Researcher: The target is 40S ribosomal protein S12 from Lygus hesperus.

Target sequence: MQNEQEDKQFTIDELRVVVRNSQLCNGLARGLHECVKTIDRSQGHLCILNAGLSEDNYKRVIKALCAKRNVPIVYVNSNMVLGEMVGLARLKPDGTPAKIVKCSCAVIREWGIESEARQAVSKGISASTEIFL

Starting minibinder: GPEEVIQKKKEFFIRLFEEFRRDNSDIYDIFYKVLRPPTTTTRGTTTTTTTTTTTEEQAEQILKQIFQEFAEEDLEAREIEEERRREARERS

The predicted pose of the binder on its target:
């Protein structure tokens, strides 16, 4: 019995798993320059953007490129969240972040190891080209 | 001093921007189109800013600002990664 009415948004924890798996296989582009090149080459499966107080022009530029290359976008609330997600964090011994380097843009070029989180993310981005977490 | 650091940063950013522009001219044209003010048609307004008046120059300045902000993030990220490597080596 399948239920298609479920609004398929994935969670930030599921995104975190997908990003980690991509990073482990060297499939994660980070930073504007590498992300833009990856998207333009049609090698991007998912673009992850900081939607917090990023400049409107920055979002307009990336959004236009992703639309032209059919790359879905997931927005996170801050560049600190994205920085932690892409592994630019120093951790205290208790596992909490001591310092997080800001990251405004990342693109998944290769998914890496399959996971239930990957299935949830793939389903969500198939349903919507822009997702806000 | 700090002026030399800022100047080296600017030179790095300019080189990165020129490399991007040269290698990705189609993308750059998309960015220009998106960043042009939409109110430049026929009805002038009081939106002209300080010294630059052309929409093309305005779009280029905005794009350079975006690239500069991203270059600063990259530099900070490298510093953190270097600190992590330093700590790991000292711990061993």

Modeller: Every structure and outcome here is a computed prediction, with nothing measured in a lab.

Researcher: What does changing binder isoleucine 80 to phenylalanine do?

Modeller: Ile80, in helix 3, has no assignable contacts because the starting binder cannot be placed reliably. The mutant is predicted to bind more tightly and becomes the current lead. Phe80 rests against target Leu88, Ala89, Arg90, Lys99 and Val101, a patch its broad ring probably fills better.

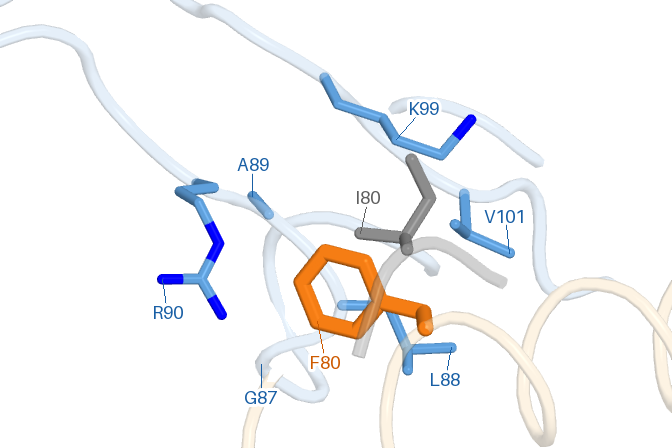
Binder isoleucine 80 (gray) to phenylalanine (orange), with target residues in blue, including Leu88, Arg90 and Val101. These views use one predicted model apiece and draw its polar contacts as dashes; some don't hold up in repeat predictions, and the text doesn't count them.

Researcher: And isoleucine 66 to valine with glutamate 81 to valine?

Modeller: Both are in helix 3, where Ile66 touches target Asn57 and Tyr58, while Glu81 forms a salt bridge with target Arg30 and touches Leu88. Predicted binding is about the same, so the lead stays. Val66 keeps its partners, Val81 only grazes its own, and binder Arg84 loses a hydrogen bond to the target's Gly87 backbone. The salt bridge seems dispensable here.

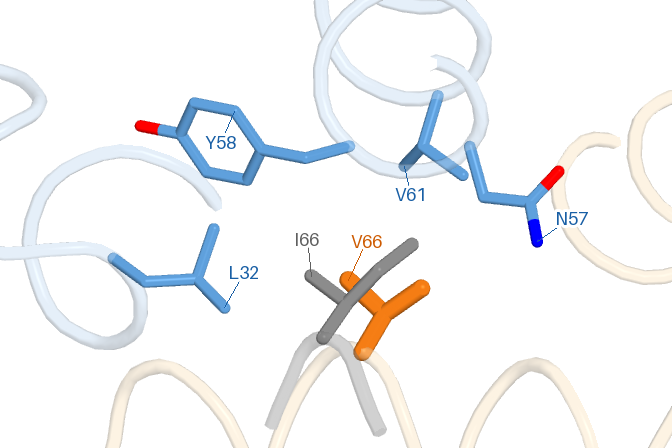
Isoleucine 66 to valine, near target Asn57 and Tyr58.

Researcher: What about glutamate 73 to asparagine?

Modeller: From helix 3, Glu73 hydrogen-bonds to target Asn79 and Ser104, including the latter's backbone, and lies against Lys102 and Cys103. The substitution is expected to hurt and is dropped. The binder's placement becomes uncertain, perhaps because a shorter, neutral side chain cannot sustain those bonds.

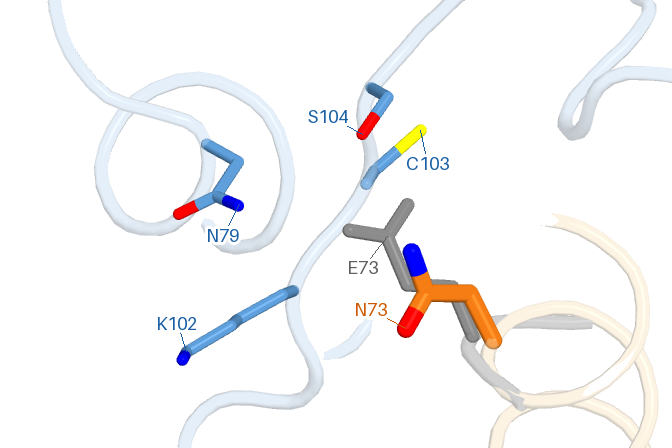
Glutamate 73 to asparagine, with target Asn79, Lys102, Cys103 and Ser104.

Researcher: Phenylalanine 20 to glutamate, isoleucine 62 to glutamate and phenylalanine 70 to leucine?

Modeller: Phe20 in helix 1 touches target Val36. In helix 3, Ile62 meets target Asn57, and Phe70 meets target Leu32, Tyr58 and Ser104. This mutant is predicted to bind more weakly and is set aside. No dependable arrangement emerges. Lost hydrophobic packing is plausible, though no single substitution can be blamed.

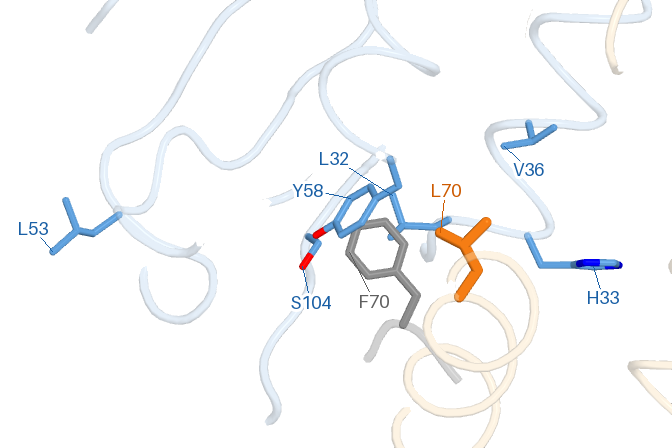
Phenylalanine 70 to leucine, near target Leu32, Tyr58 and Ser104.

Researcher: How about phenylalanine 31 to tyrosine, leucine 35 to lysine and aspartate 74 to serine?

Modeller: In helix 2, Phe31 contacts target Val36 and Val61, and Leu35 contacts target Asn57 and Val61. Asp74 in helix 3 skims target Gly31, Leu32 and His33. Together they are expected to hurt, so the lead stands. The new contacts are uncertain, but a hydroxyl and a charge may suit those nonpolar valines poorly.

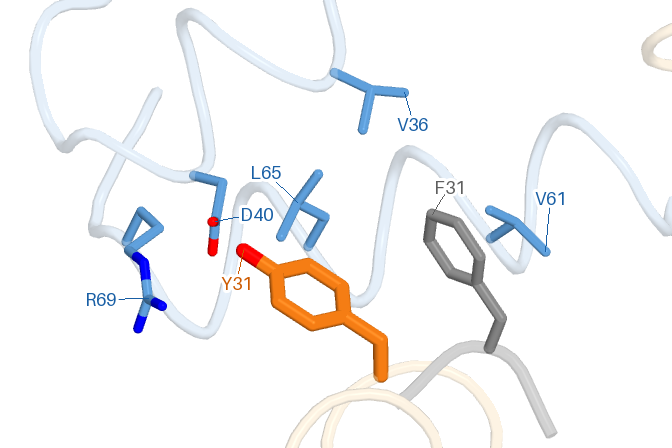
Phenylalanine 31 to tyrosine, overlaid on the earlier pose beside target Val36 and Val61.

Researcher: Aspartate 23 to threonine with glutamate 73 to arginine?

Modeller: Asp23 in helix 1 brushes target Lys37, and Glu73 has its bonds to target Asn79 and Ser104. Much weaker binding is predicted, and neither is kept. Again the binder has no reliable position. Arginine cannot accept hydrogen bonds as glutamate does, a likely cause, though Thr23 may contribute.

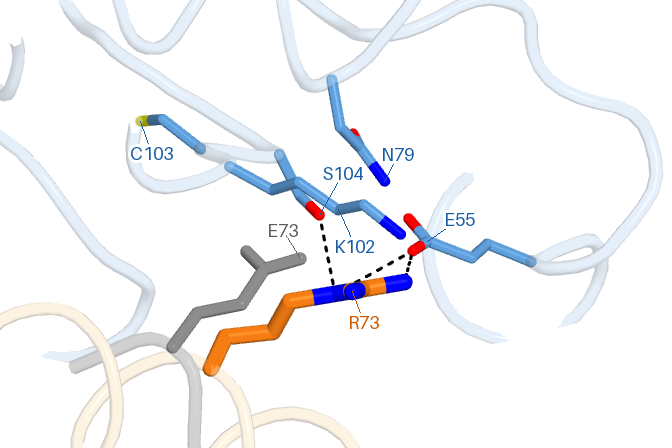
Glutamate 73 to arginine, near target Asn79, Lys102 and Ser104.

Researcher: Leucine 16 to phenylalanine, isoleucine 27 to threonine and glutamate 87 to glutamine?

Modeller: Leu16 in helix 1 grazes target His33, Ile27 in helix 2 meets target Asp40 and Leu65, and Glu87 in helix 3 pairs with target Arg90. The combination is expected to help and becomes the current lead. Phe16 settles against His33, Thr27 hydrogen-bonds to Asp40 while touching target Val36 and Leu65, and Gln87 scarcely reaches Arg90. The new packing and hydrogen bond may outweigh the lost salt bridge.

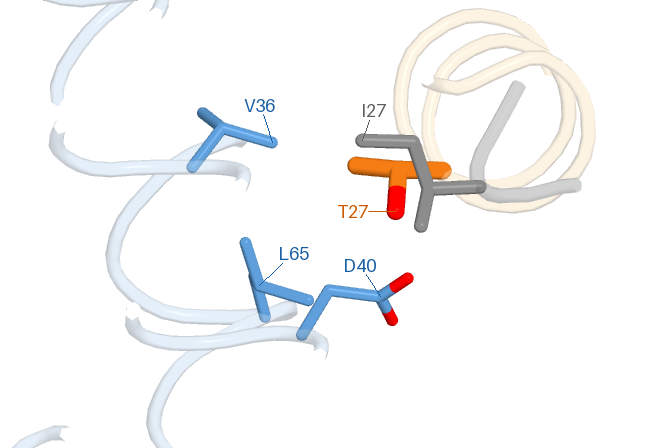
Isoleucine 27 to threonine, with target Val36, Asp40 and Leu65.

Researcher: What does threonine 45 to arginine do?

Modeller: Thr45 sits in a loop without lasting target contact. Predicted binding is essentially unchanged, and the lead stays. Arg45 finds no partner either, which probably explains this. Elsewhere, binder Arg84 comes near the similarly charged target Arg30.

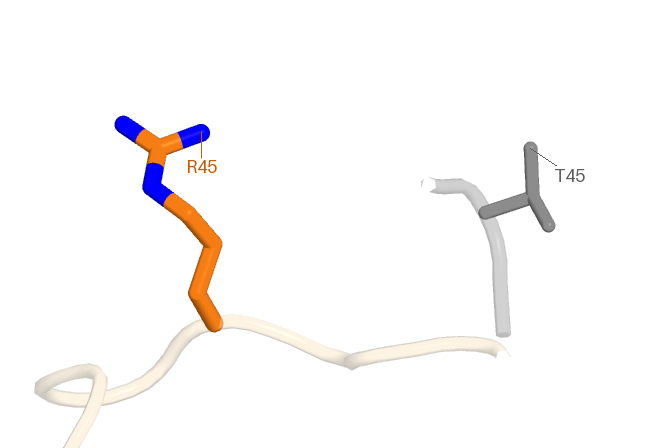
Threonine 45 to arginine, with the old binder overlaid on the new pose and no target residue nearby.

Researcher: Glutamate 69 to glutamine, arginine 84 to glutamate and alanine 88 to glutamate?

Modeller: Of these helix 3 residues, only Arg84 engages the target, bonding to its Gly87 backbone. The mutant is predicted to bind more tightly, and all three carry forward. Gln69 hydrogen-bonds to target Ser104, which binder Glu73 now also presses against. Glu84 forms a salt bridge with target Arg90, while Glu88 stays free. Better charge matching and hydrogen bonding may both contribute.

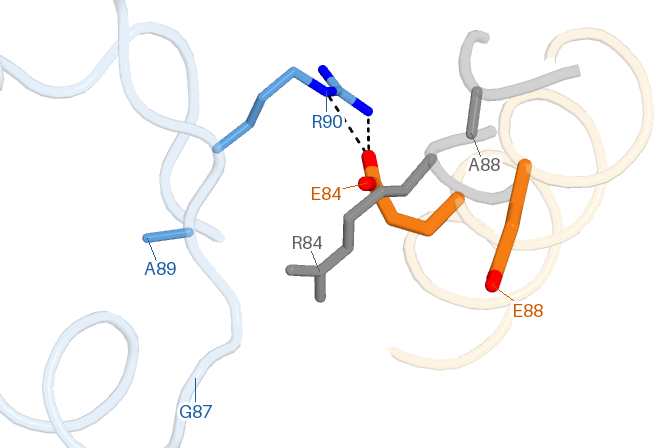
Arginine 84 to glutamate and alanine 88 to glutamate, with target Gly87, Ala89 and Arg90.

Researcher: And aspartate 29 to glutamate?

Modeller: Asp29, in helix 2, has no regular target partner. The substitution is expected to hurt and is discarded. Glu29 has no partner either, so the contacts don't explain it.

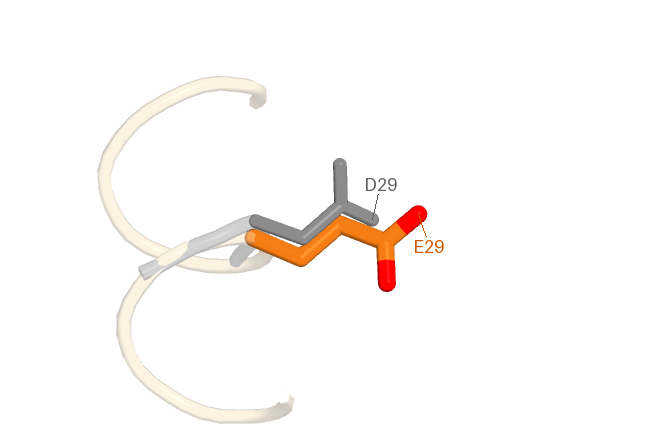
Aspartate 29 to glutamate, with no target residue close enough to show.

Researcher: Glutamate 81 to lysine?

Modeller: Glu81 still pairs with target Arg30. Weaker binding is predicted, so glutamate stays. Lys81 puts a positive charge beside Arg30, and binder Glu84 loses its bridge to target Arg90. Since an earlier mutant tolerates valine here, repulsion seems a likelier cause than the missing Arg30 bridge.

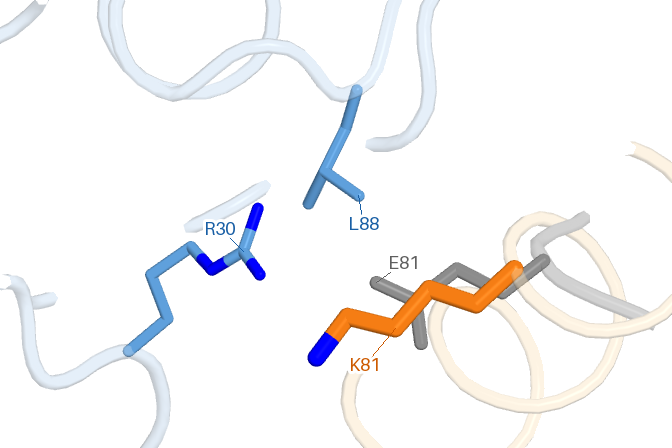
Glutamate 81 to lysine, beside target Arg30 and Leu88.

Researcher: What about threonine 54 to glutamate with isoleucine 66 to valine?

Modeller: In helix 3, Thr54 makes no consistent contact, while Ile66 touches target Asn57, Tyr58 and Val61. This pair is expected to help, making it the current lead. Glu54 remains unengaged, Val66 keeps only Asn57 and Tyr58, and binder Phe70 loses target Ser104. Those contacts offer no clear explanation.

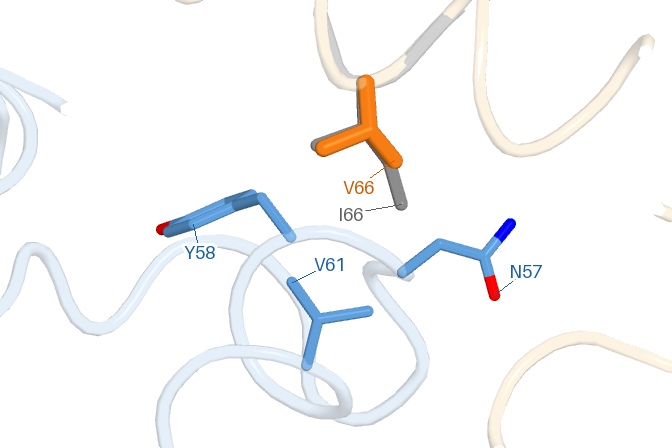
Isoleucine 66 to valine, with target Asn57, Tyr58 and Val61.

Researcher: Aspartate 26 to glutamate and phenylalanine 31 to methionine?

Modeller: In helix 2, Asp26 has no stable partner, and Phe31 covers target Val36, Val61 and Leu65. The mutant is predicted to bind far more weakly and is dropped. Glu26 stays free and Met31 loses Leu65. Binder Phe16 and Phe20 leave target Leu32, and Phe16 loses its backbone hydrogen bond to target His33. Binder Ile30, Val34 and Gln69 gain target Leu65, Ala64 and Tyr58, respectively. Removing the ring may shift the helices.

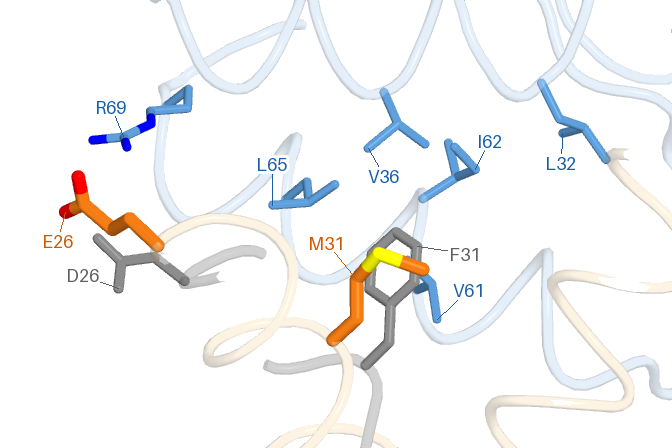
Phenylalanine 31 to methionine and aspartate 26 to glutamate, with target Val36, Val61 and Leu65.

Researcher: Phenylalanine 20 to tyrosine with glutamate 84 to aspartate?

Modeller: Phe20 lies against target Leu32, His33 and Val36, and Glu84 bridges to target Arg90. These are expected to hurt greatly, so the lead holds. Asp84 keeps the bridge, but Tyr20 merely brushes His33, and binder Phe16 loses Leu32 and His33. The hydroxyl may disrupt this packing, although its effect isn't isolated.

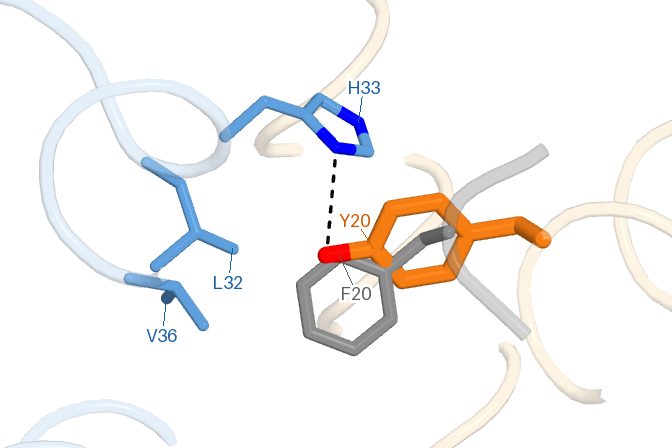
Phenylalanine 20 to tyrosine, beside target Leu32, His33 and Val36.

Researcher: Glutamine 7 to alanine, asparagine 24 to serine and valine 66 to leucine?

Modeller: Gln7 in helix 1 has no lasting contact, loop residue Asn24 touches target Val36, and Val66 meets target Asn57 and Tyr58. Predicted binding is much weaker, and none is kept. Ala7 stays free, Ser24 hydrogen-bonds to target Asp40, and Leu66 adds target Glu55 and Val61. Binder Phe16 gains target Lys37 and Ile30 gains target Ala64, but Phe16 and Phe20 lose target Leu32, and the backbone bond to target His33 goes. The added contacts apparently cannot make up for unseating helix 1.

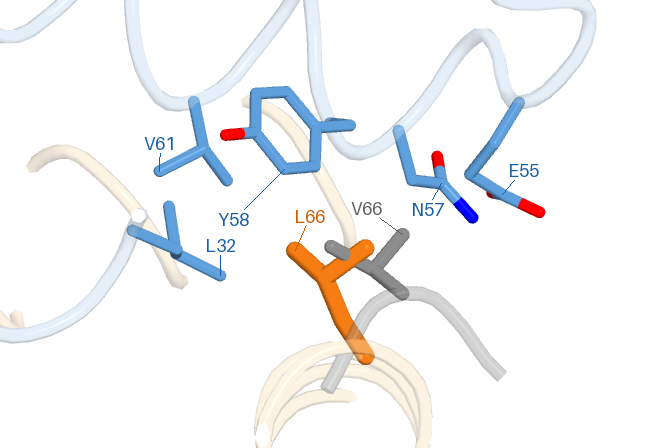
Valine 66 to leucine, near target Glu55, Asn57, Tyr58 and Val61.

Researcher: Arginine 22 to glutamine, threonine 55 to isoleucine and glutamate 76 to alanine?

Modeller: Arg22 in helix 1 and Thr55 in helix 3 lack persistent contacts, while Glu76, further along helix 3, skims target Val101. The set is expected to hurt substantially and is rejected. Contacts at those positions are unchanged, and binder Gln69 gains target Tyr58. Yet helix 1 loses the same contacts with target Leu32 and His33, suggesting an indirect effect of unclear origin.

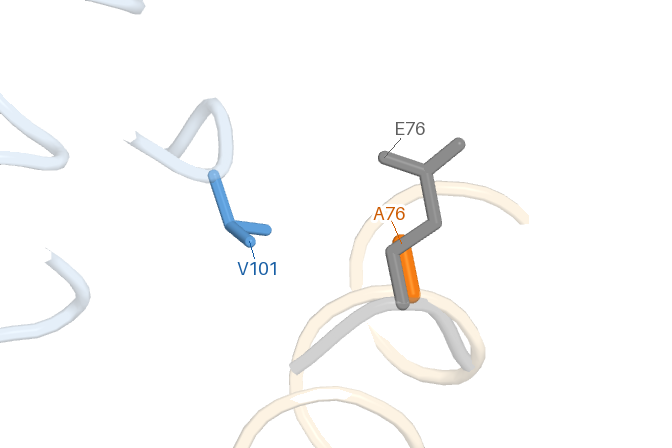
Glutamate 76 to alanine, beside target Val101.

Researcher: Which design is best overall?

Modeller: The current lead, carrying Phe16, Thr27, Glu54, Val66, Gln69, Phe80, Glu84, Gln87 and Glu88. It is predicted to bind far more tightly than the start, with a confidently modelled interface.

Its sequence: GPEEVIQKKKEFFIRFFEEFRRDNSDTYDIFYKVLRPPTTTTRGTTTTTTTTTETEEQAEQILKQVFQQFAEEDLEAREFEEEERRQERERS

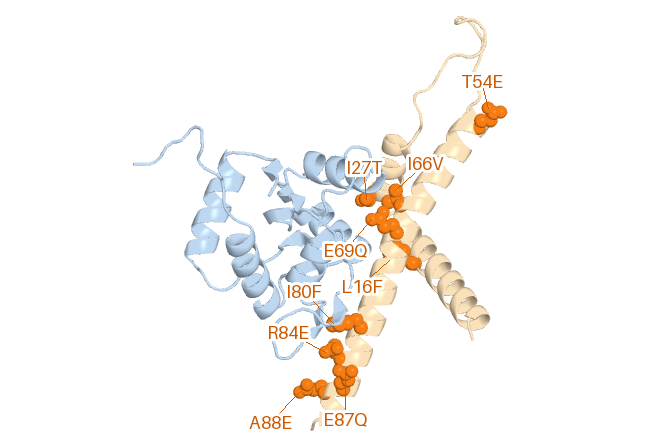
The final complex, with the target pale blue, the binder pale orange and side chains that differ from the start as orange spheres.

Researcher: What does this target want from a binder?

Modeller: The predictions favor phenylalanine at binder position 80, against the target's Leu88 and Val101 patch, and glutamate at 73, bonding to target Ser104. Single substitutions support both. Combined mutants suggest keeping phenylalanines at 16, 20, 31 and 70 and leucine at 35, over the surface formed by target Leu32, His33, Val36, Tyr58, Val61 and Leu65. Valine or isoleucine fits at 66, glutamine at 69 adds a hydrogen bond, and glutamates at 81 and 84 complement target Arg30 and Arg90.

The predictions argue against positive charge at 73 or 81 and, less directly, against polar groups at 20, 31 or 35. They also disfavor changes that pull helix 1 off target Leu32, even when new contacts appear elsewhere.